The starting design is a minibinder of 71 residues, posed against an acyl-CoA thioesterase from Sphingomonas, whose sequence here may be a single domain. Every structure and every change in binding described below is a computer model's prediction, not an observation.

Target sequence: MAFIRQTQVRFAHVDAAGIVFYPRYFEMVNAIVEDLFAACGEDFAELHLRQGKGVPTVNVAIDFTAPSRLGELLDFDLCLMRLGRSALTLGVEARCAGAQRLMGSVTLVRIDLASGASEAWPSDLATRLRNTLMDPAI
Starting design: MDPYLRTAVDYLIENGLPVHPPDDLRVRIDIDIEREDGELFATATIRIRVREGGRWREFVFRHRFPARDRQ

Structure prediction before any mutation:
């Protein structure tokens, strides 16, 4: 387990039956990806607004294996699947009380916003990403 | 949320994805975001697997749409 965050299922996430609507899971996953980068010293808002860089998602693929309900606590984990020059692929899984709810992957690319061109991860960020995603969760 | 993924997520929310499964239903959602001729497009592939009579049946829904930043 590399990077773990717990998300509570709230009214904003659920349909009339109190079950999480599938697109809301992607919002949860994206928030945790943002938390990962913040933990590595790369706040997405500062990166975008002040540095002219972005880390857009180019793929997300998730298998949903069981529904989640209002009030449940979802334990999300992110793990490193691949860290290339300009791309990052994270494995993602969510569990509730040990039971799997979803698993999949997210691929992000670092870009210069003005040109749209991909660019290399800064070496210190790449090191922090590896360390954060390889360390056991506490 | 990154703006590419936000646009795709907002589209899926607005267009009413299928209701949540019983235990014998599986859903996979795959979203690819690509650049084509300077424009961004998202392709959402939704695979719904239903278990009936001890076998799985699969339904695939695919939609391609412009991926735009939301302000």
């Amino acid at each position: 387990m590399a990077f773990i965050r717990q998300t509570q299922v709230r009214f904003a996430h659920v349909d009339a039956a109190g079950i999480v609507f599938y697109p809301r899971y992607f919002e949860m996953v994206n928030a945790i990806v943002e938390d990962l980068f913040a933990a590595c010293g790369e706040d997405f808002a500062e990166l975008h607004l002040r540095q002219g860089k972005g880390v857009p998602t180019v793929n997300v693929a998730i298998d949903f294996t069981a529904p989640s309900r209002l009030g449940e606590l979802l334990d999300f984990d992110l793990c490193l699947m691949r860290l290339g020059r300009s791309a990052l692929t994270l494995g993602v899984e969510a569990r509730c009380a040990g039971a799997q709810r979803l698993m999949g992957s997210v691929t992000l690319v670092r870009i210069d916003l003005a040109s749209g061109a991909s660019e290399a991860w800064p070496s210190d960020l790449a090191t922090r990403l590896r360390n954060t995603l390889m360390d056991p969760a506490i | 949320m990154d703006p590419y993924l936000r646009t795709a997520v907002d589209y899926l929310i607005e267009n009413g994805l299928p209701v949540h499964p019983p235990d014998d239903l599986r859903v996979r959602i795959d979203i690819d975001i690509e650049r084509e001729d300077g424009e961004l497009f998202a392709t959402a592939t939704i695979r719904i697997r239903v278990r009936e009579g001890g076998r799985w049946r699969e339904f695939v829904f695919r939609h391609r749409f412009p991926a735009r930043d939301r302000q």

The binder sits on the target with two elements. Its first helix lies over a target helix: Leu5, Val9, Leu12 and Ile13 pack around the target's Asn30, Phe26, Pro23 and Phe21, while Arg6 forms a salt bridge with the target's Glu27. Its first strand runs along a target strand, with the backbones of Val27, Ile29, Ile31 and Ile33 pairing with those of the target's Phe64, Ile62, Val60 and Val58. Between them, a loop carries His20, which hydrogen-bonds to the target's Asp15. At the front end, Asp2 hydrogen-bonds to the target's Thr57.

Trial 1 makes one swap, arginine 26 to lysine, at the start of the binder's first strand. The arginine only grazes the target's Phe64 and Thr65. Does a shorter side chain with the same charge matter?

Prediction: binding is about unchanged, and the parent sequence stays. Lys26 still brushes Phe64 but leaves Thr65. Both side chains are positive and neither is held tightly, which probably explains the indifference.

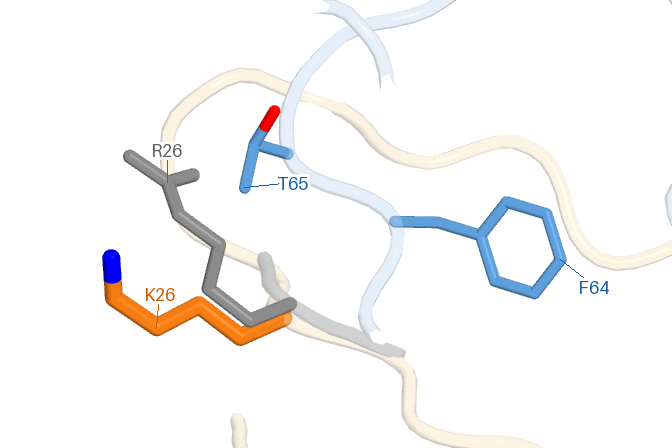
Close-up of arginine 26 to lysine, with the old side chain gray, the new one orange and the target's Phe64 and Thr65 blue. Here and below, any dashes link polar atoms that lie close in one sampled model; the text goes by what most predictions agree on, which may be fewer bonds.

Trial 2 swaps proline 18 to valine in the loop after the helix. The proline lightly touches the target's Tyr22. What does a flexible, greasy residue do here?

Prediction: the two sequences are level by the score, so the parent sequence is kept. Val18 now packs against the target's Phe21, but Met1 loses its contact with Glu27 and its backbone hydrogen bond to Glu34. The gain and the losses may cancel.

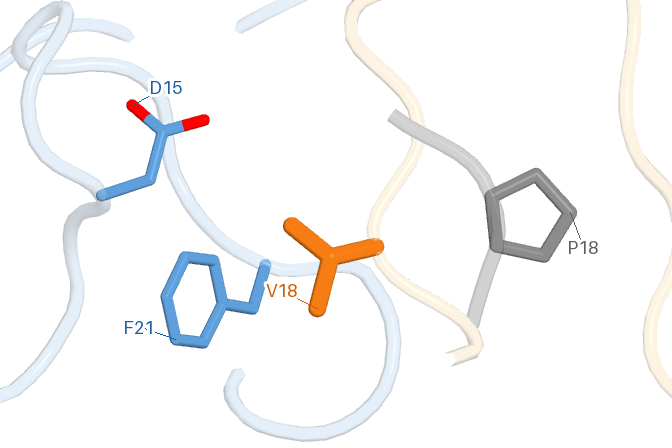
Close-up of proline 18 to valine, with the target's Asp15 and Phe21 drawn.

Trial 3 swaps proline 22 to serine, in the loop leading to the first strand. The proline has no steady contact with the target. Can a residue that touches nothing still matter?

Prediction: the swap is superior by a large margin and enters the parent sequence. Ser22 itself merely grazes the target's Thr65. Its neighbors change more: Leu17's backbone hydrogen-bonds to Tyr22, and Pro21 packs on Phe64 and Thr65, though Asp30 loses its hydrogen bond to Asn59 and Ile31 its packing on Val60. Serine is less rigid than proline, so the loop may settle more closely.

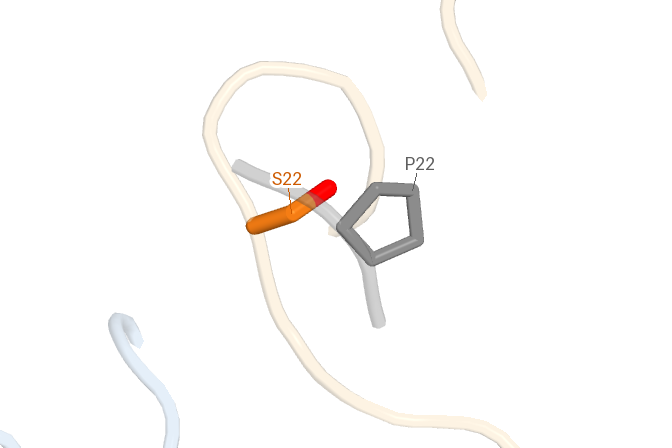
Close-up of proline 22 to serine, where no target residue is close enough to be drawn.

Trial 4 combines methionine 1 to arginine with isoleucine 31 to alanine. Met1 packs on the target's Glu27 and Asn30. Ile31, mid-strand, packs on Phe26 while its backbone bonds to Asn59 and Val60. How much do these side chains contribute?

Prediction: the pair is inferior by a large margin and is dropped. Ala31 keeps the backbone bonds but loses Phe26; Arg1 loses its packing and has only a backbone hydrogen bond to Glu34. Lost hydrophobic contact is a likely cause, but the two swaps cannot be separated.

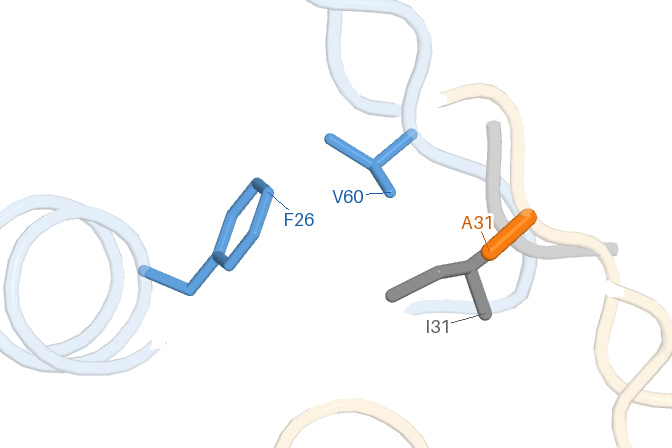
Close-up of isoleucine 31 to alanine, with the target's Phe26 and Val60 drawn.

Trial 5 makes three swaps: aspartate 2 to tyrosine, leucine 17 to aspartate and proline 21 to lysine. Asp2 hydrogen-bonds to Thr57 and packs on Pro56, Leu17's backbone bonds to Tyr22, and Pro21 packs on Phe64, Thr65 and Ala66. Can the interface absorb all three?

Prediction: predicted affinity decreases greatly, and the parent sequence stands. The model finds no placement reliable enough to read new contacts from. Putting charge at two loop positions beside nonpolar and aromatic surface may be part of the trouble, but no single swap can be blamed.

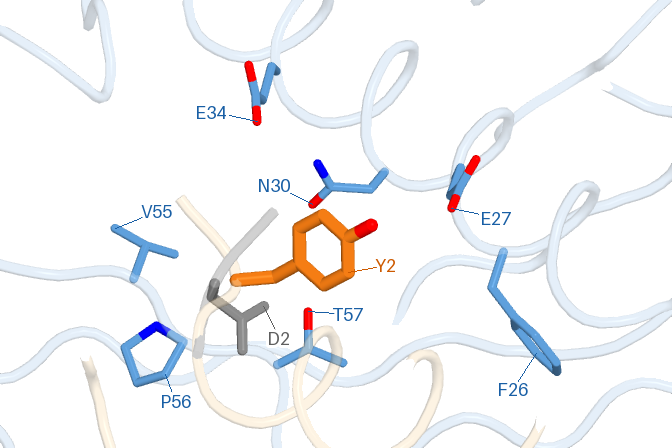
Close-up of aspartate 2 to tyrosine, with the target's Phe26, Glu27, Asn30, Glu34, Val55, Pro56 and Thr57 drawn.

Trial 6 pairs arginine 26 to glutamate with arginine 35 to alanine, at opposite ends of the first strand. Arg26 grazes the target's Phe64 and Thr65; Arg35 grazes Gly116. What follows from removing two positive charges?

Prediction: the double swap is far inferior by the score and is not kept. Glu26 still skims Phe64, and Ala35 touches nothing steadily. Elsewhere Ile13, Asp30 and Ile31 even gain contacts, so the contacts do not explain so large a drop. The change in charge is a possible cause, shared between the two swaps.

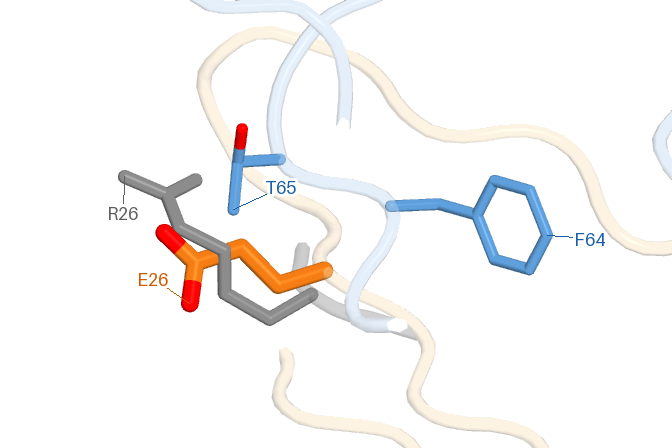
Close-up of arginine 26 to glutamate, with the target's Phe64 and Thr65 drawn.

Trial 7 puts two swaps in the helix: leucine 5 to isoleucine and valine 9 to phenylalanine. Leu5 packs on the target's Thr57, Val9 on Phe26. Is there room for a bulkier ring?

Prediction: the score barely moves, and the parent sequence remains. The pose shifts: Phe9 packs on Tyr22, Pro23 and Phe26, and Ile5 keeps Thr57, but Arg6 loses its salt bridge with Glu27. The added aromatic contact may be paid for by that loss.

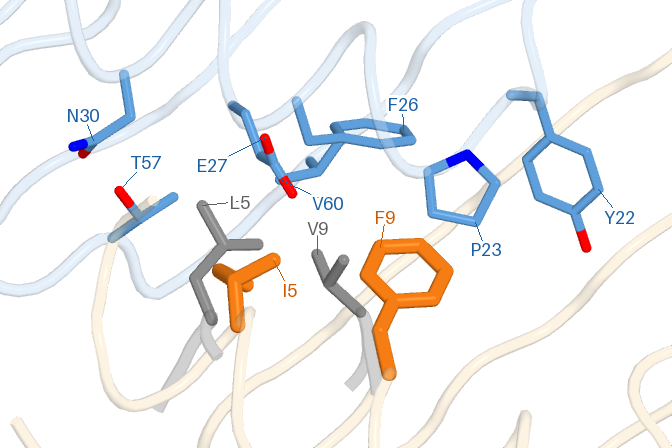
Close-up of valine 9 to phenylalanine and leucine 5 to isoleucine, with the target's Tyr22, Pro23, Phe26, Glu27, Asn30, Thr57 and Val60 drawn.

Trial 8 swaps tyrosine 4 to phenylalanine and leucine 5 to isoleucine, near the start of the helix. Tyr4 packs on the target's Pro56 and Leu5 on Thr57. Does the tyrosine's hydroxyl earn its place?

Prediction: predicted affinity is essentially the same, so nothing is carried forward. Phe4 moves to Thr57 and Ile5 to Asn30; Val9, Leu12 and Leu17 gain contacts while Met1 loses its packing. The hydroxyl had no hydrogen bond to the target, which fits its being dispensable.

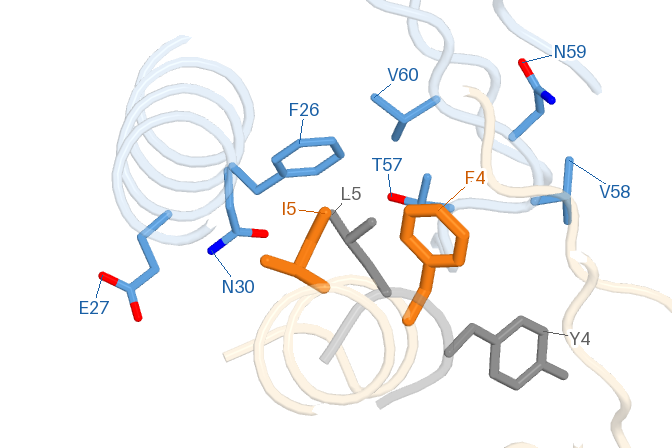
Close-up of leucine 5 to isoleucine and tyrosine 4 to phenylalanine, with the target's Phe26, Glu27, Asn30, Thr57, Val58, Asn59 and Val60 drawn.

Trial 9 swaps isoleucine 13 to leucine at the helix's end and leucine 17 to proline in the loop. Ile13 packs on the target's Pro23 and Arg24; Leu17's backbone bonds to Tyr22. Does reshaping this turn help or hurt?

Prediction: the pair is predicted to improve binding and joins the parent sequence. Leu13 adds Phe21, Pro17 keeps its backbone bond, and Val19 and Leu25 now pack on Tyr22. In exchange, Val27's backbone stops pairing with Phe64. Wider hydrophobic contact around Tyr22 and Phe21 is a plausible reason, with credit undivided.

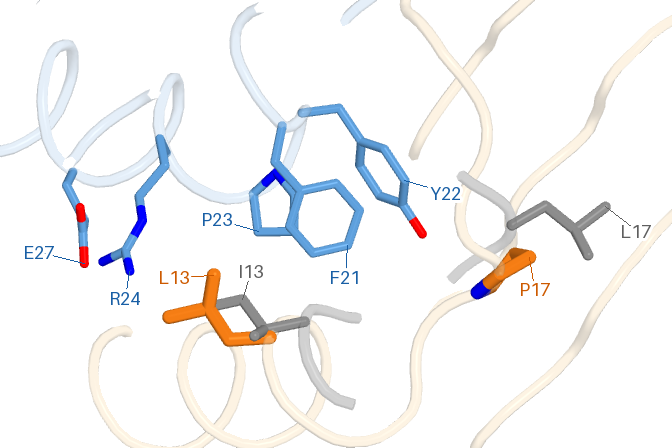
Close-up of isoleucine 13 to leucine and leucine 17 to proline, with the target's Phe21, Tyr22, Pro23, Arg24 and Glu27 drawn.

Trial 10 swaps methionine 1 to leucine, tyrosine 4 to isoleucine and isoleucine 48 to tryptophan. Met1 packs on the target's Glu27 and Asn30, Tyr4 on Pro56, and Ile48, in the second strand, on Tyr22. Do three new hydrophobic side chains fit?

Prediction: the trio is inferior by the score and is left out. Leu1 loses Glu27, Ile4 keeps Pro56, and Trp48 adds a hydrogen bond to Tyr22. Other contacts are gained as well, so the contacts do not account for the decline.

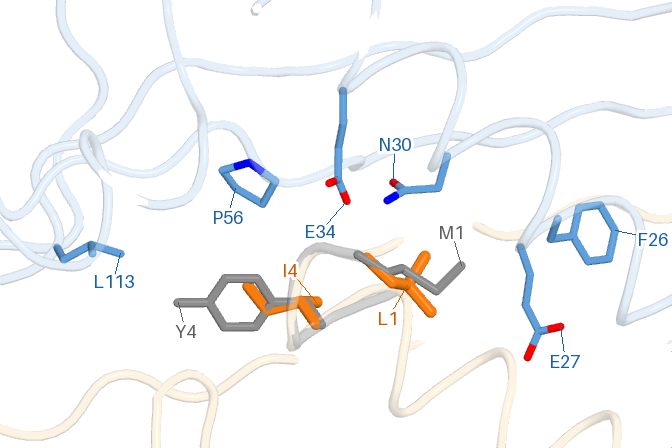
Close-up of methionine 1 to leucine and tyrosine 4 to isoleucine, with the target's Phe26, Glu27, Asn30, Glu34, Pro56 and Leu113 drawn.

Trial 11 swaps arginine 26 to lysine and aspartate 30 to asparagine, both in the first strand. Arg26 now packs on the target's Asp63, and Asp30 hydrogen-bonds to Asn59. Do these gentle replacements register?

Prediction: no real change in binding is expected, and the parent sequence holds. Lys26 still packs on Asp63 and Asn30 still bonds to Asn59. Lysine keeps the positive charge and asparagine the ability to hydrogen-bond, which probably suffices.

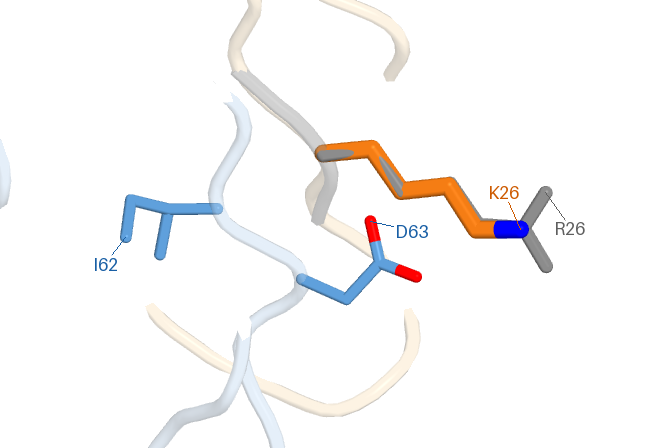
Close-up of arginine 26 to lysine, with the target's Ile62 and Asp63 drawn.

Trial 12 swaps aspartate 23 to proline, arginine 28 to glutamate and aspartate 30 to valine. Asp23's backbone pairs with that of the target's Thr65. Arg28 forms a salt bridge with Asp63, hydrogen-bonds to the backbone of Ile62 and packs on Ala61. Asp30 hydrogen-bonds to Asn59. Can these bonds be traded away?

Prediction: predicted affinity increases, and all three swaps are carried forward. Pro23 packs on Thr65, Glu28 hydrogen-bonds to Asn59 and keeps Ala61, and Val30 only skims Val58 and Asn59. Glu28's new bond may offset some of what is lost, but the contacts do not show which swap brings the gain.

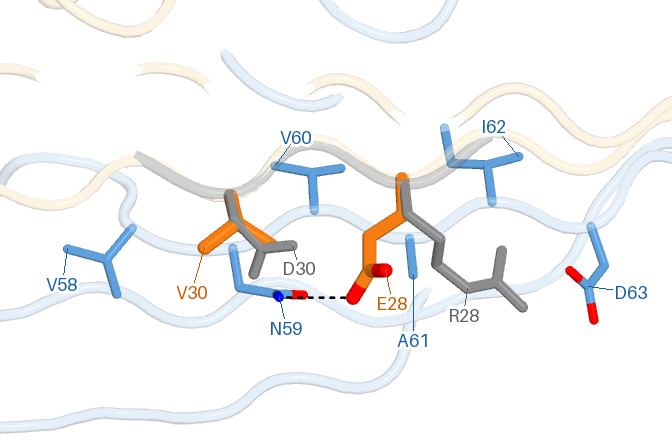
Close-up of arginine 28 to glutamate and aspartate 30 to valine, with the target's Val58, Asn59, Val60, Ala61, Ile62 and Asp63 drawn.

Trial 13 swaps valine 30 to asparagine. The valine lightly touches the target's Val58 and Asn59. Does the polarity of this side chain matter?

Prediction: the sequences are matched by the score, and the valine stays. Asn30 makes the same light touches, while Ile31 loses its packing on Val58. With so little contact, the side chain's polarity probably counts for little.

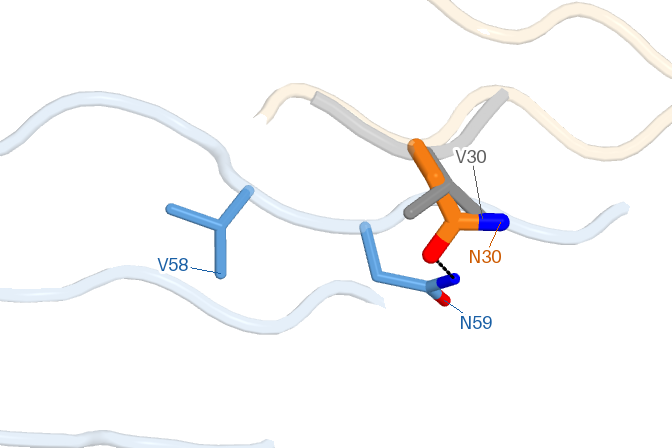
Close-up of valine 30 to asparagine, with the target's Val58 and Asn59 drawn.

Trial 14 swaps proline 17 to leucine and serine 22 to alanine, both in the loop. Pro17's backbone bonds to the target's Tyr22; Ser22 grazes Phe64, Thr65 and Ala66. Are both residues needed as they are?

Prediction: the double swap is predicted to impair binding, so the parent sequence is unchanged. Leu17 keeps the backbone bond and Ala22 packs on Ala66, yet Ile31 loses Val58. Leucine lacks proline's rigidity, a possible factor, though either swap could be responsible.

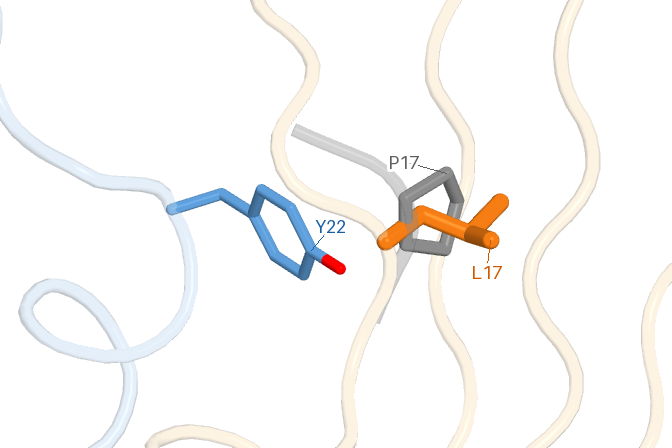
Close-up of proline 17 to leucine, with the target's Tyr22 drawn.

Trial 15 swaps arginine 26 to lysine, phenylalanine 41 to tryptophan and threonine 45 to valine. Arg26 packs on the target's Asp63; the other two, in the second strand, have no steady contact with the target. Can distant changes reach the interface?

Prediction: binding stays about level, and the swaps are set aside. Lys26 gains a salt bridge with Asp63, Trp41 and Val45 remain out of contact, and Ile31 loses Val58. The opposite charges suit each other, but any benefit may be canceled elsewhere.

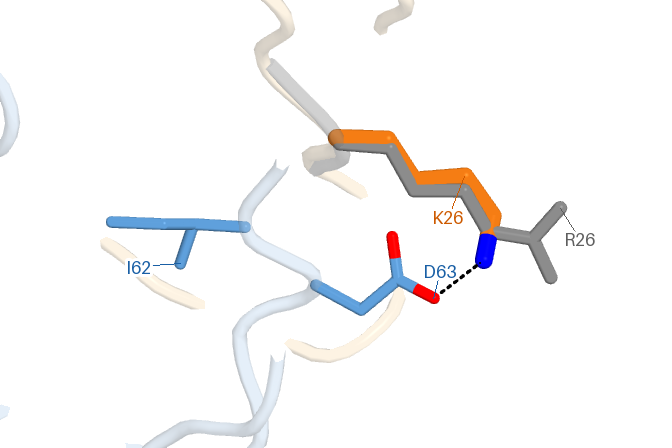
Close-up of arginine 26 to lysine, with the target's Ile62 and Asp63 drawn.

Trial 16 swaps arginine 26 to lysine, arginine 35 to isoleucine and alanine 44 to isoleucine. Arg26 packs on the target's Asp63, Arg35 hydrogen-bonds to the backbone of Ala114 and Ser115, and Ala44 has no steady contact. Is Arg35 replaceable?

Prediction: the result is a near tie, and the parent sequence survives. Lys26 forms a salt bridge with Asp63, Ile35 packs on Ser115 and Gly116, and Ile44 stays clear of the target. The new contacts may make up for Arg35's lost hydrogen bonds.

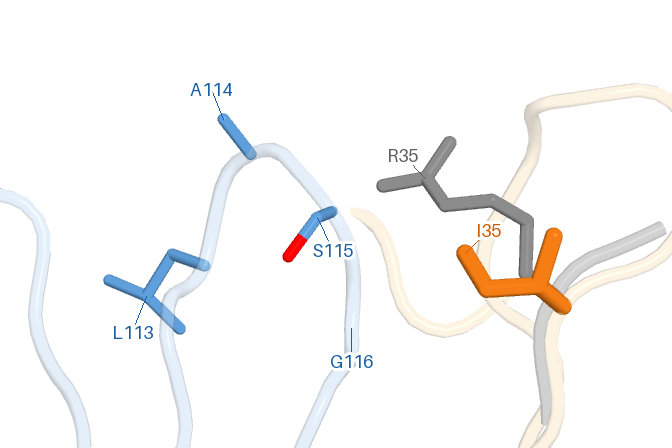
Close-up of arginine 35 to isoleucine, with the target's Leu113, Ala114, Ser115 and Gly116 drawn.

The best design overall is therefore the parent sequence left by trial 12, which carries serine 22, leucine 13, proline 17, proline 23, glutamate 28 and valine 30. It is predicted to bind far better than the starting design.

Final design: MDPYLRTAVDYLLENGPPVHPSPDLRVEIVIDIEREDGELFATATIRIRVREGGRWREFVFRHRFPARDRQ

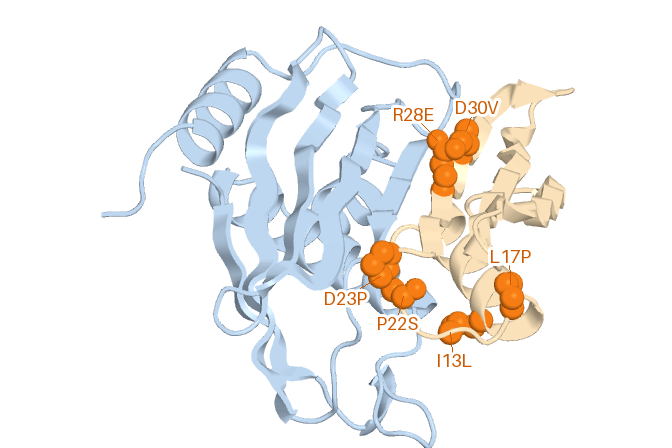
The whole final complex, with the target pale blue, the binder pale orange, and the side chains that differ from the start shown as orange spheres.

What does this target want from a binder? The predictions favor a hydrophobic helix face, with Leu5, Val9, Leu12 and Leu13 set against the target's Tyr22, Pro23 and Phe26. Isoleucine at 5 and phenylalanine at 9 look tolerable. Arg6 suits the target's Glu27, and Asp2 and His20 supply hydrogen bonds to Thr57 and Asp15.

They also favor a strand whose backbone pairs with the target's edge. In the final design, Leu25, Val27, Ile29 and Ile31 pair with Phe64, Ile62, Val60 and Val58, two residues along from the starting arrangement. Shrinking Ile31 is best avoided, though that evidence comes from a double swap.

In the loop, serine at 22 has the clearest support, since it was tested alone. Proline at 17 looks useful, but only from combined swaps. Position 26 accepts arginine or lysine beside Asp63, while glutamate there is suspect. Position 30 is permissive. Charged replacements at 17 and 21, and changes to Met1, appear only in losing combinations, so they call for caution rather than a firm rule.